Target sequence, bacterial acylphosphatase: MSKENLKHLTVKIYGRVQGINFRSSAREEAENLNIKGFVRNERDDSVLIEAEGTKENLEELLAWCKKGPLRAEVERVEIEEKDIVGYKNFEIQYS

Starting antibody Fv sequence: VH: EVQLVESGGGLVQPKGSLKLSCAASGFTSNDQAMNWVRQAPGKGLEWVARIVSKNLNYATYYADSVKDRFTISRDDSQSMLYLQMNNLKTEDTAMYYCVRTERVKESSGYVTLDYYWGQGTLVTVSA VL: DIQMTQSTSSLSASLGDRVTISCRASQDIYVFLNWYQQKPDGTVKVLIYYAKKLLSGVPSRFSGSGSGTDYSLTISNLEQEDIATYFCQQDLNYPYTFGGGTKLEIK

Computed backbone of the complex, before any changes:
Amino acid sequence: MSKENLKHLTVKIYGRVQGINFRSSAREEAENLNIKGFVRNERDDSVLIEAEGTKENLEELLAWCKKGPLRAEVERVEIEEKDIVGYKNFEIQYS
Amino acid sequence: EVQLVESGGGLVQPKGSLKLSCAASGFTSNDQAMNWVRQAPGKGLEWVARIVSKNLNYATYYADSVKDRFTISRDDSQSMLYLQMNNLKTEDTAMYYCVRTERVKESSGYVTLDYYWGQGTLVTVSA
Amino acid sequence: DIQMTQSTSSLSASLGDRVTISCRASQDIYVFLNWYQQKPDGTVKVLIYYAKKLLSGVPSRFSGSGSGTDYSLTISNLEQEDIATYFCQQDLNYPYTFGGGTKLEIK
Repeated sequence: MSKENLKHLTVKIYGRVQGINFRSSAREEAENLNIKGFVRNERDDSVLIEAEGTKENLEELLAWCKKGPLRAEVERVEIEEKDIVGYKNFEIQYS
Repeated sequence: EVQLVESGGGLVQPKGSLKLSCAASGFTSNDQAMNWVRQAPGKGLEWVARIVSKNLNYATYYADSVKDRFTISRDDSQSMLYLQMNNLKTEDTAMYYCVRTERVKESSGYVTLDYYWGQGTLVTVSA
Repeated sequence: DIQMTQSTSSLSASLGDRVTISCRASQDIYVFLNWYQQKPDGTVKVLIYYAKKLLSGVPSRFSGSGSGTDYSLTISNLEQEDIATYFCQQDLNYPYTFGGGTKLEIK
């Protein structure tokens, strides 16, 4: 697979998003979309996702992030494009 | 049914102040963000300010054009949204809309949209 | 800030026509693009979200398309009630910005 089609997005998700299985749901979505990176809870009560994938798959991940899993209340999502890191899988980080 | 009613618009001189109000009725909760959006005469829409719910500590956001001059606030006990406008300029002349964010149910789940709009209140800033 | 440009400020068409309104973003907005309708009386409502998803209750003659920086709204079989100004808006990042609007008139 050519790496020239990959993008890296840093995604911060704000709202009622911690303690409601957001991270495990995000990993499931990312794995279904062949997206690599990680998800973790942040000290400011947000969820951080570092995501690498094709643009089309990232669009689908972002659409999911705007709604979250059933119990989430996503207020806003902040997105920044970053340089490729080369993640090999998608992991949950615990701080 | 749900309703947003703005009030407090009027004619004011430059450097003056004005406080807009928005009365919300028919909503089952105060758990959604509220916004002010304005439209200058003959121009497009411009987002002005946003205040989130109590659960998110009433965090506020402002457009650069109004930052440090306007203050958004809400009173959930009275179902009111406010916009305190200070140091007004002629470019602040606009119809000001109260806008409620809503989680709208769609076929595959909920989507969050700036869904409910009031009819607006006109602010004219003129010497 | 992300700038949204609707290069056509006014558009005239006949009843029954197909019309297309264009919107360009200053950067990739990853399909985070909403379309709004503002009727002549000032009433505003959302028509389309995620660039192409039709909100429930909106007539199927409305459709959206696009990706990256280029987006469009299409109205097929134009009706009198479609006289309005149409705005695109990005909701990728704050501040959520609107295009300048395209006023649709019937010939």

The site comprised a helical face of the target (Lys55 to Lys67), the following loop (Gly68 to Arg71), and strand residues including Gly15, Arg16, Ala72, Glu73, Glu75, Val77 and Ile79. Binder residues are marked HC (heavy chain) or LC (light chain) and numbered sequentially along each chain. All structures, and all gains or losses in binding, were computed rather than measured. Each trial was built on and compared with the template, the best design up to that point.

## Trial 1

With HC Leu56Tyr and LC Tyr30Arg installed, the design was predicted to be a far inferior binder. HC Leu56, in CDR-H2, had rested against target Gly15 and Glu75. LC Tyr30, in CDR-L1, had covered target Leu9, Glu59 and Leu62 and hydrogen-bonded to Glu81. The variant could not be placed reliably, so its contacts were unknown.

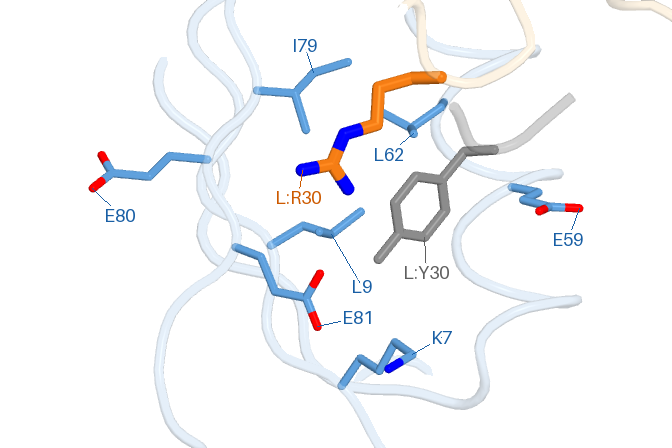
LC Tyr30Arg near target Leu9, Glu59, Leu62 and Glu81, with the old side chain gray, the new one orange and target residues blue. Here and below, any dashes link polar atoms that lie close in one sampled model; the text follows the consensus of the predictions, so the two can differ.

## Trial 2

HC Arg50Ile, LC Tyr30Arg and LC Phe32Tyr together seemed to hurt predicted binding severely. No dependable complex emerged. Isoleucine could not preserve the salt bridge from HC Arg50, in CDR-H2, to target Glu75, while tyrosine added a hydroxyl to a ring that had lain against target Leu62, Ala63 and Lys66.

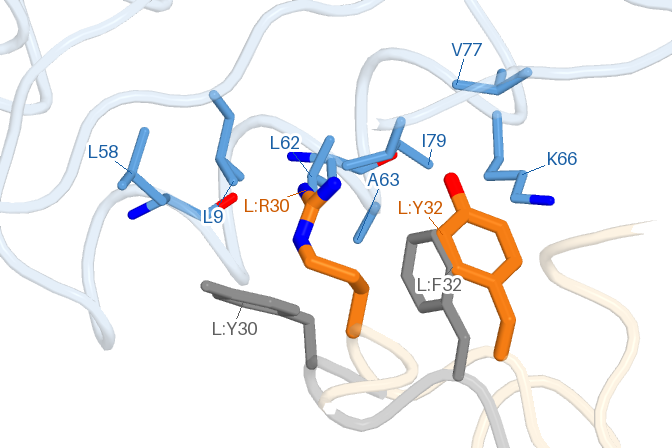
LC Tyr30Arg and Phe32Tyr, laid onto the template's pose, near target Leu9, Leu62, Ala63 and Lys66.

## Trial 3

Computed binding after HC Leu56Arg and LC Tyr30Arg was greatly reduced. The binder's position was again uncertain. LC Tyr30Arg was common to all three variants so far, suggesting that a flexible, charged side chain was a poor substitute for a ring beside the target's leucines, although it was never tested alone.

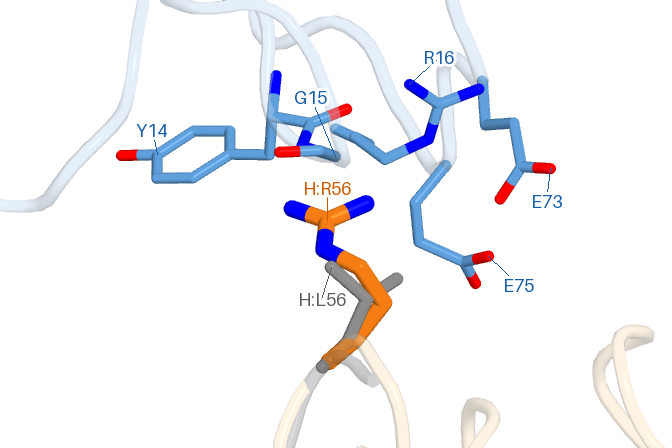
HC Leu56Arg, laid onto the template's pose, near target Gly15, Arg16, Glu73 and Glu75.

## Trial 4

Per the model, LC Tyr30Ile with LC Phe32Ile sharply lowered affinity. LC Ile30 still met target Glu59 and Leu62 but lost Leu9 and the hydrogen bond to Glu81. LC Ile32 retained only target Lys66. Hydrophobicity alone appeared insufficient, probably because the shorter, branched side chains covered less of the helix than the rings had.

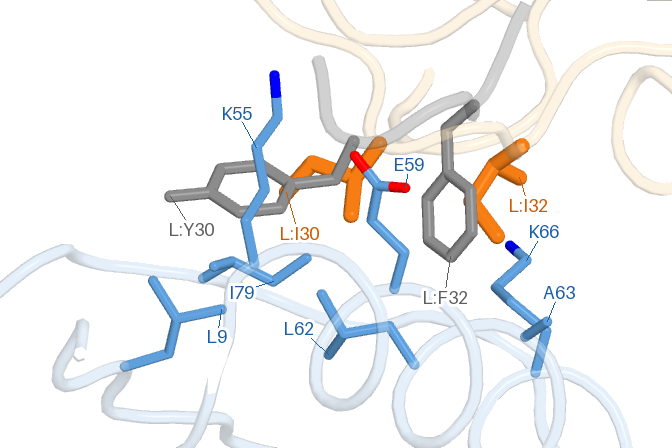
LC Tyr30Ile and Phe32Ile near target Leu9, Glu59, Leu62 and Lys66.

## Trial 5

When LC Phe32Arg and LC Tyr50Phe were applied, predicted binding went down. LC Arg32 hydrogen-bonded to the backbone of target Leu62, but gave up packing against Leu62 and Ala63 and brought positive charge close to Lys66. In CDR-L2, LC Phe50 touched target Ala63 and Lys66 but lacked the hydroxyl that had bonded to the Ala63 backbone. Either change could have contributed.

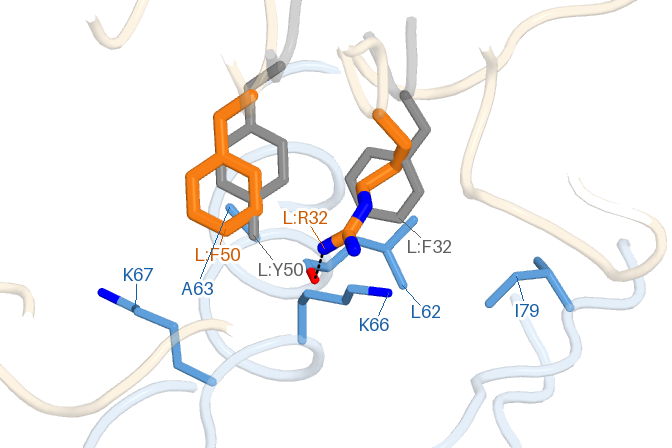
LC Phe32Arg and Tyr50Phe near target Leu62, Ala63 and Lys66.

## Trial 6

For LC Tyr30Ile with LC Phe32Tyr, the computed verdict on binding was severe impairment. The model found no convincing placement, leaving the fate of the contacts around target Leu62 unknown. Keeping a ring at LC position 32, in the form of tyrosine, did not rescue a design lacking LC Tyr30.

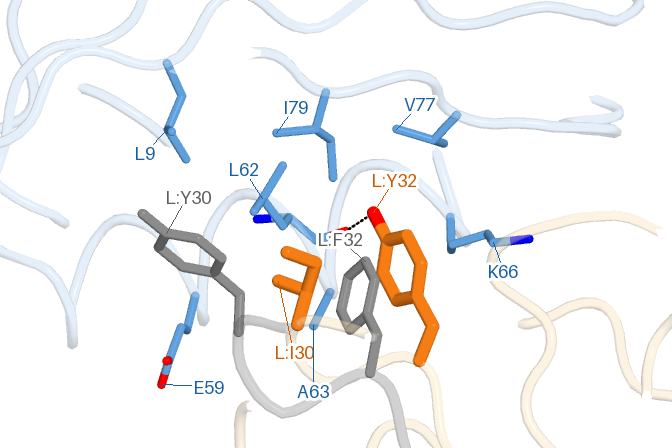
LC Phe32Tyr and Tyr30Ile near target Leu9, Leu62, Lys66 and Ile79.

## Trial 7

With HC Leu56Tyr, LC Asp91Glu and LC Tyr96Gln installed, the binder was predicted to be inferior. HC Tyr56 kept target Gly15, exchanged Glu75 for Arg16, and hydrogen-bonded to the backbone and side chain of Glu73. In CDR-L3, LC Glu91 preserved a backbone hydrogen bond to target Lys66, whereas LC Gln96 lost the tyrosine's glancing contacts with target Lys66 and Arg76. Added hydrogen bonds thus did not ensure a gain, and the source of the loss was unclear.

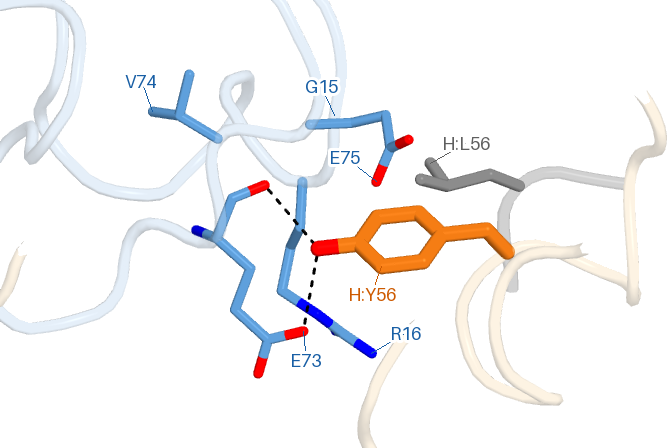
HC Leu56Tyr near target Gly15, Arg16, Glu73 and Glu75.

## Trial 8

HC Gln32Arg with HC Val104Leu seemed to help predicted binding, and both entered the template. In CDR-H1, HC Arg32 hydrogen-bonded to the backbone of target Ala72, where the shorter glutamine had made no lasting contact. HC position 104, in CDR-H3, stayed unengaged.

The binder also shifted. HC Ser53 and Leu56 gained contacts with target Glu73, and LC Tyr30 with target Ile79, while HC Tyr61 left target Arg76 and LC Asp28 lost its salt bridge to target Lys55. The benefit may have reflected this repositioning as well as the new bond.

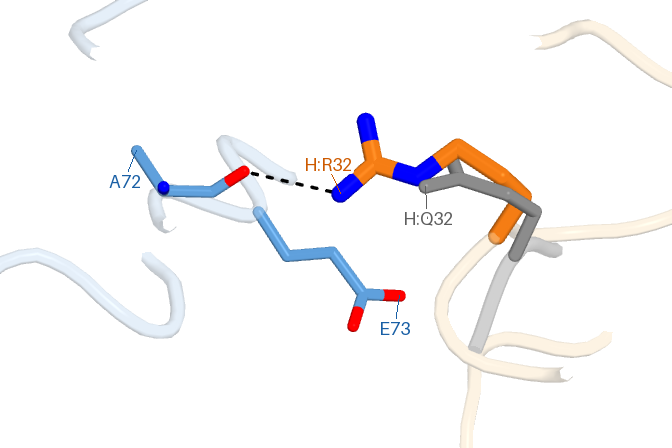
HC Gln32Arg near target Ala72 and Glu73, with the old binder laid onto the new pose.

## Trial 9

Modelled binding after HC Thr112Tyr and LC Leu92Met was reduced. HC Tyr112, in CDR-H3, reached target Glu73, which threonine had not. LC Met92, in CDR-L3, settled against target Ile79, where leucine had only grazed Lys66, Val77 and Ile79. Several polar contacts of the starting design returned, and LC Tyr30 left target Ile79, hinting that the earlier shift had been partly undone.

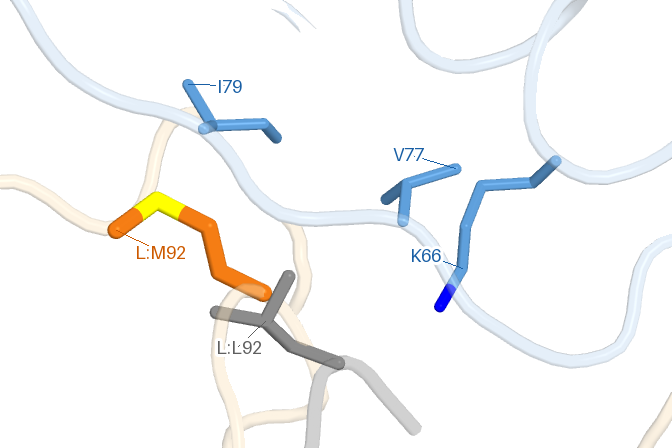
LC Leu92Met near target Lys66, Val77 and Ile79.

## Trial 10

Per the model, HC Lys54Ile, LC Leu92Met and LC Asn93Gly lowered affinity. LC Met92 again met target Ile79, and the other two positions had no stable target contact before or after. Elsewhere, HC Leu56 lost target Glu73, while gains included HC Tyr110 against target Leu70. The contacts offered no clear explanation, though glycine may have loosened CDR-L3.

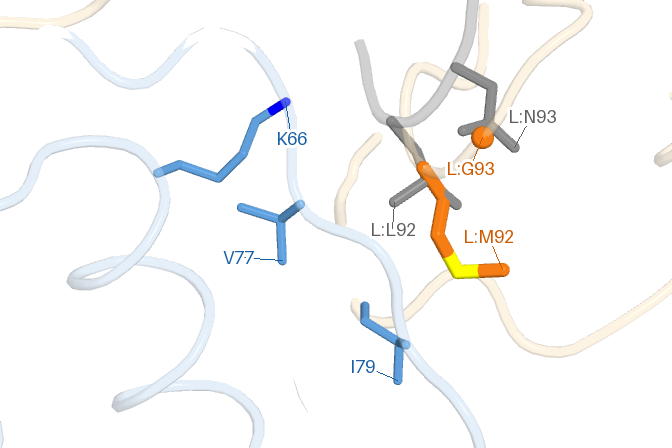
LC Leu92Met and Asn93Gly near target Lys66, Val77 and Ile79.

## Trial 11

When HC Leu56His, LC Tyr30Ile and LC Val31Lys were applied, predicted binding fell steeply. In the template, HC Leu56 had touched target Gly15, Arg16 and Glu73, LC Tyr30 target Leu62 and Ile79, and LC Val31 target Glu59. No trustworthy arrangement was obtained for the variant, but the outcome matched every earlier replacement of LC Tyr30.

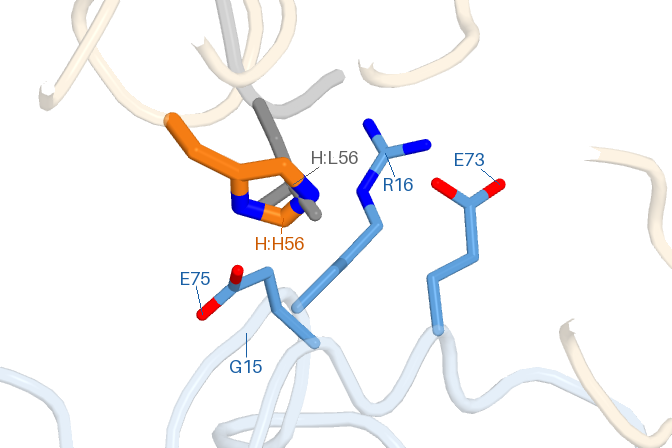
HC Leu56His near target Gly15, Arg16, Glu73 and Glu75.

## Trial 12

For HC Met34Ser, HC Glu106Asp and LC Leu92Met, the computed verdict on binding was improvement, and all three were carried forward. None of the new residues held a persistent target contact, and of the old ones only LC Leu92 had brushed the target. Elsewhere, LC Phe32 reached target Ile79, and framework LC Ser67 hydrogen-bonded to target Lys55. The effect was presumably indirect and could not be assigned to one change, particularly as LC Leu92Met had also appeared in two poorer variants.

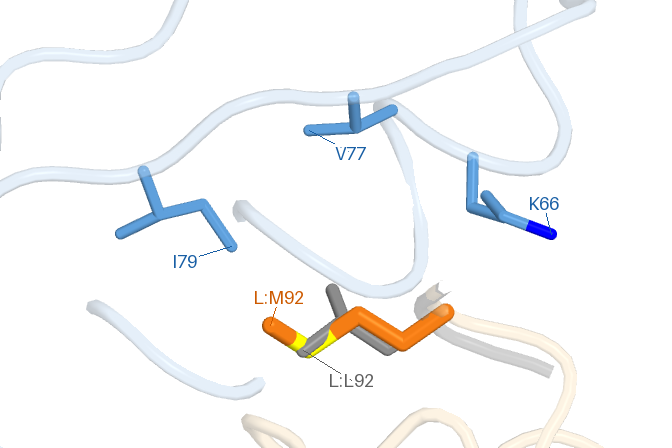
LC Leu92Met beside target Lys66, Val77 and Ile79.

## Trial 13

With HC Arg32Gln and HC Val52Ala installed, the binder was predicted to be about equivalent, and the template was kept. HC Arg32 by then only skimmed target Leu70, Ala72 and Glu73, and HC Val52, in CDR-H2, only target Glu73. Both replacements touched that glutamate faintly, suggesting that neither larger side chain was essential in this background.

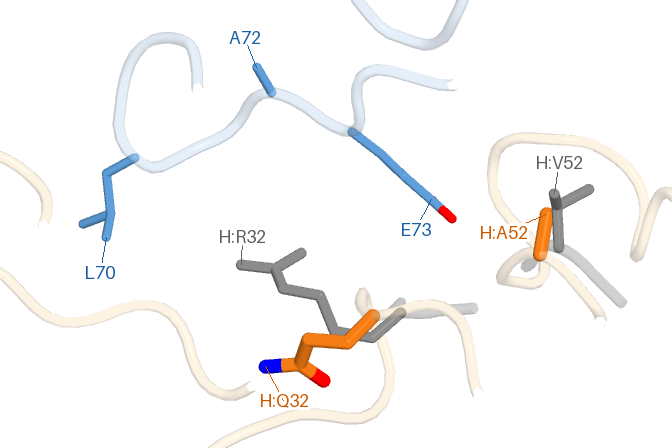
HC Arg32Gln and Val52Ala near target Leu70, Ala72 and Glu73.

## Trial 14

HC Leu56Phe with HC Arg103Tyr seemed to hurt predicted binding badly. HC Arg103, in CDR-H3, had hydrogen-bonded to the target backbone at Lys67, Gly68, Pro69, Leu70 and Ala72, whereas tyrosine merely grazed target Lys66. HC Phe56 kept most of leucine's contacts but lost target Arg16, and hydrogen bonds from HC Ser53 and LC Ser67 disappeared. Losing arginine was the likelier cause, since its guanidinium group can donate to several carbonyls at once.

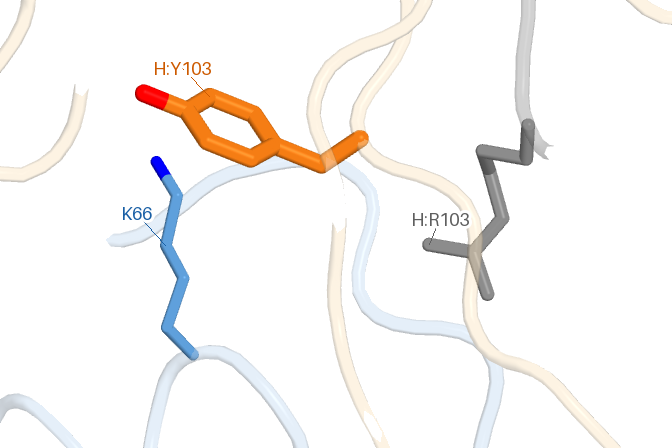
HC Arg103Tyr near target Lys66, with the old binder laid onto the new pose.

## Trial 15

Computed binding after HC Leu113Asp and LC Lys53His was improved, and both joined the template. HC Leu113, in CDR-H3, had leaned on target Lys67, which aspartate touched only lightly. In CDR-L2, LC His53 replaced a salt bridge to target Glu60 with a hydrogen bond. These contacts did not explain the gain, although negative charge near the target lysine may have helped.

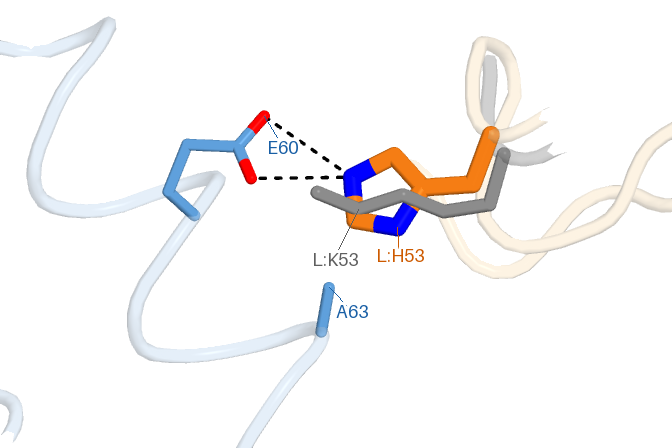
LC Lys53His near target Glu60 and Ala63.

## Trial 16

Per the model, HC Arg50His, HC Leu56Phe and LC Val31Ile greatly lowered affinity. HC His50, shorter and mostly neutral, lost the salt bridge to target Glu75. HC Phe56 and Val52 also lost contact with that glutamate, although HC Tyr61 gained a hydrogen bond to it. LC Ile31 met target Glu59 as valine had. Disruption around target Glu75 was a plausible cause, together with contacts lost by HC Ala33 and Lys105.

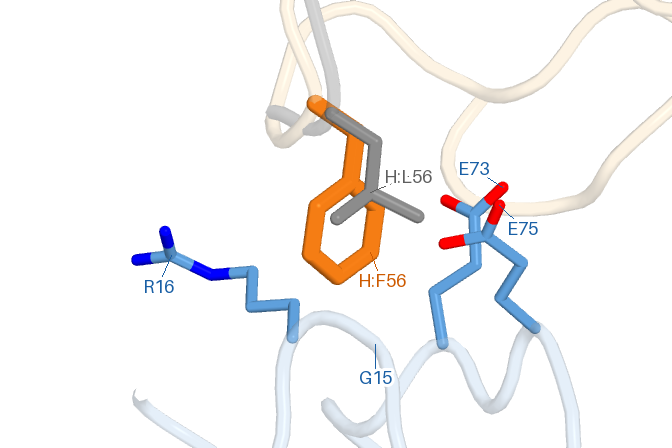
HC Leu56Phe near target Gly15, Arg16, Glu73 and Glu75.

## Trial 17

When HC Ser53Asp, HC Leu56Ile and LC Phe32Tyr were applied, predicted binding went down. HC Asp53 traded serine's hydrogen bonds to target Glu73 for a salt bridge with target Arg16, and HC Ile56 lost target Glu75. LC Tyr32 bonded to the backbone of target Leu62 but left Val77 and Ile79. New salt bridges from HC Arg32 and Arg50 to target Glu73 apparently did not compensate, perhaps partly because HC Arg32 also approached the like-charged target Arg16.

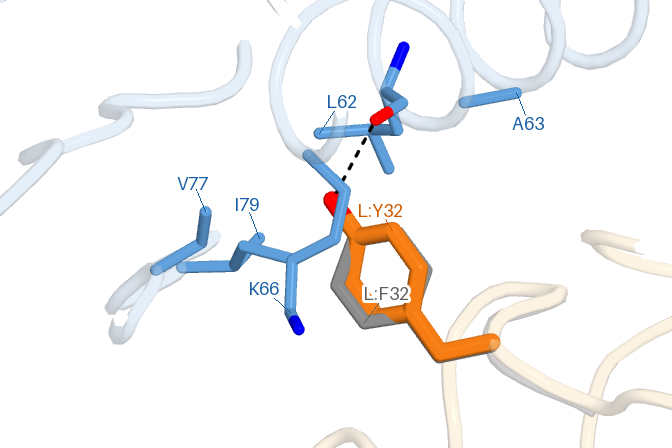
LC Phe32Tyr near target Leu62, Lys66, Val77 and Ile79.

## Final design and site preferences

The best design came from trial 15 and was predicted to bind far better than the start. It carried HC Gln32Arg, Met34Ser, Val104Leu, Glu106Asp and Leu113Asp, with LC Lys53His and Leu92Met.

Final sequence: VH: EVQLVESGGGLVQPKGSLKLSCAASGFTSNDRASNWVRQAPGKGLEWVARIVSKNLNYATYYADSVKDRFTISRDDSQSMLYLQMNNLKTEDTAMYYCVRTERLKDSSGYVTDDYYWGQGTLVTVSA VL: DIQMTQSTSSLSASLGDRVTISCRASQDIYVFLNWYQQKPDGTVKVLIYYAKHLLSGVPSRFSGSGSGTDYSLTISNLEQEDIATYFCQQDMNYPYTFGGGTKLEIK

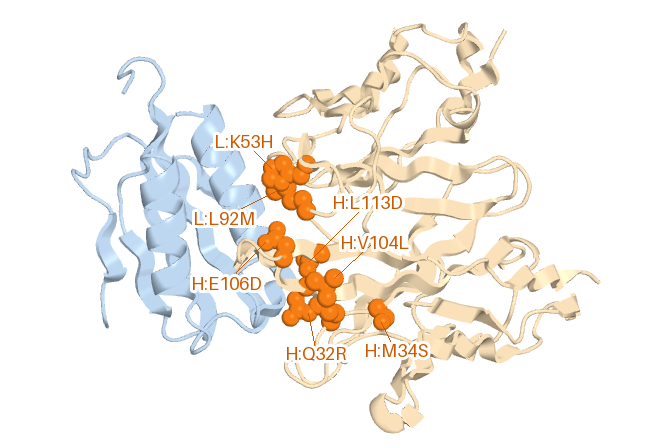
The final complex, with the target pale blue, the binder pale orange and side chains differing from the start as orange spheres.

Because every trial combined changes, preferences at single positions remained inferences. On the hydrophobic patch formed by target Leu62, Val77 and Ile79, the predictions favored aromatic rings, specifically LC Tyr30 and Phe32. Along the helix, LC Tyr50 covered target Ala63 and Lys66, while charged or polar partners matched the exposed charges: LC Asp91 with target Lys66, LC Lys52 with target Glu59, and LC His53 with target Glu60.

At the loop and strands, the predictions favored HC Arg103 as a donor to the target backbone, HC Arg50 opposite target Glu75, the small hydroxyl-bearing HC Ser53 at target Glu73, and HC Leu56 across target Gly15, Arg16, Glu73 and Glu75.

They argued against replacing these residues: every variant that altered LC Tyr30 or Phe32, or HC Arg50, Ser53, Leu56 or Arg103, fared worse, even when it added hydrogen bonds or salt bridges. Positive charge close to target Lys66 or Arg16 also accompanied predicted losses. The predicted gains came from changes at or beyond the edge of the interface that left this core in place.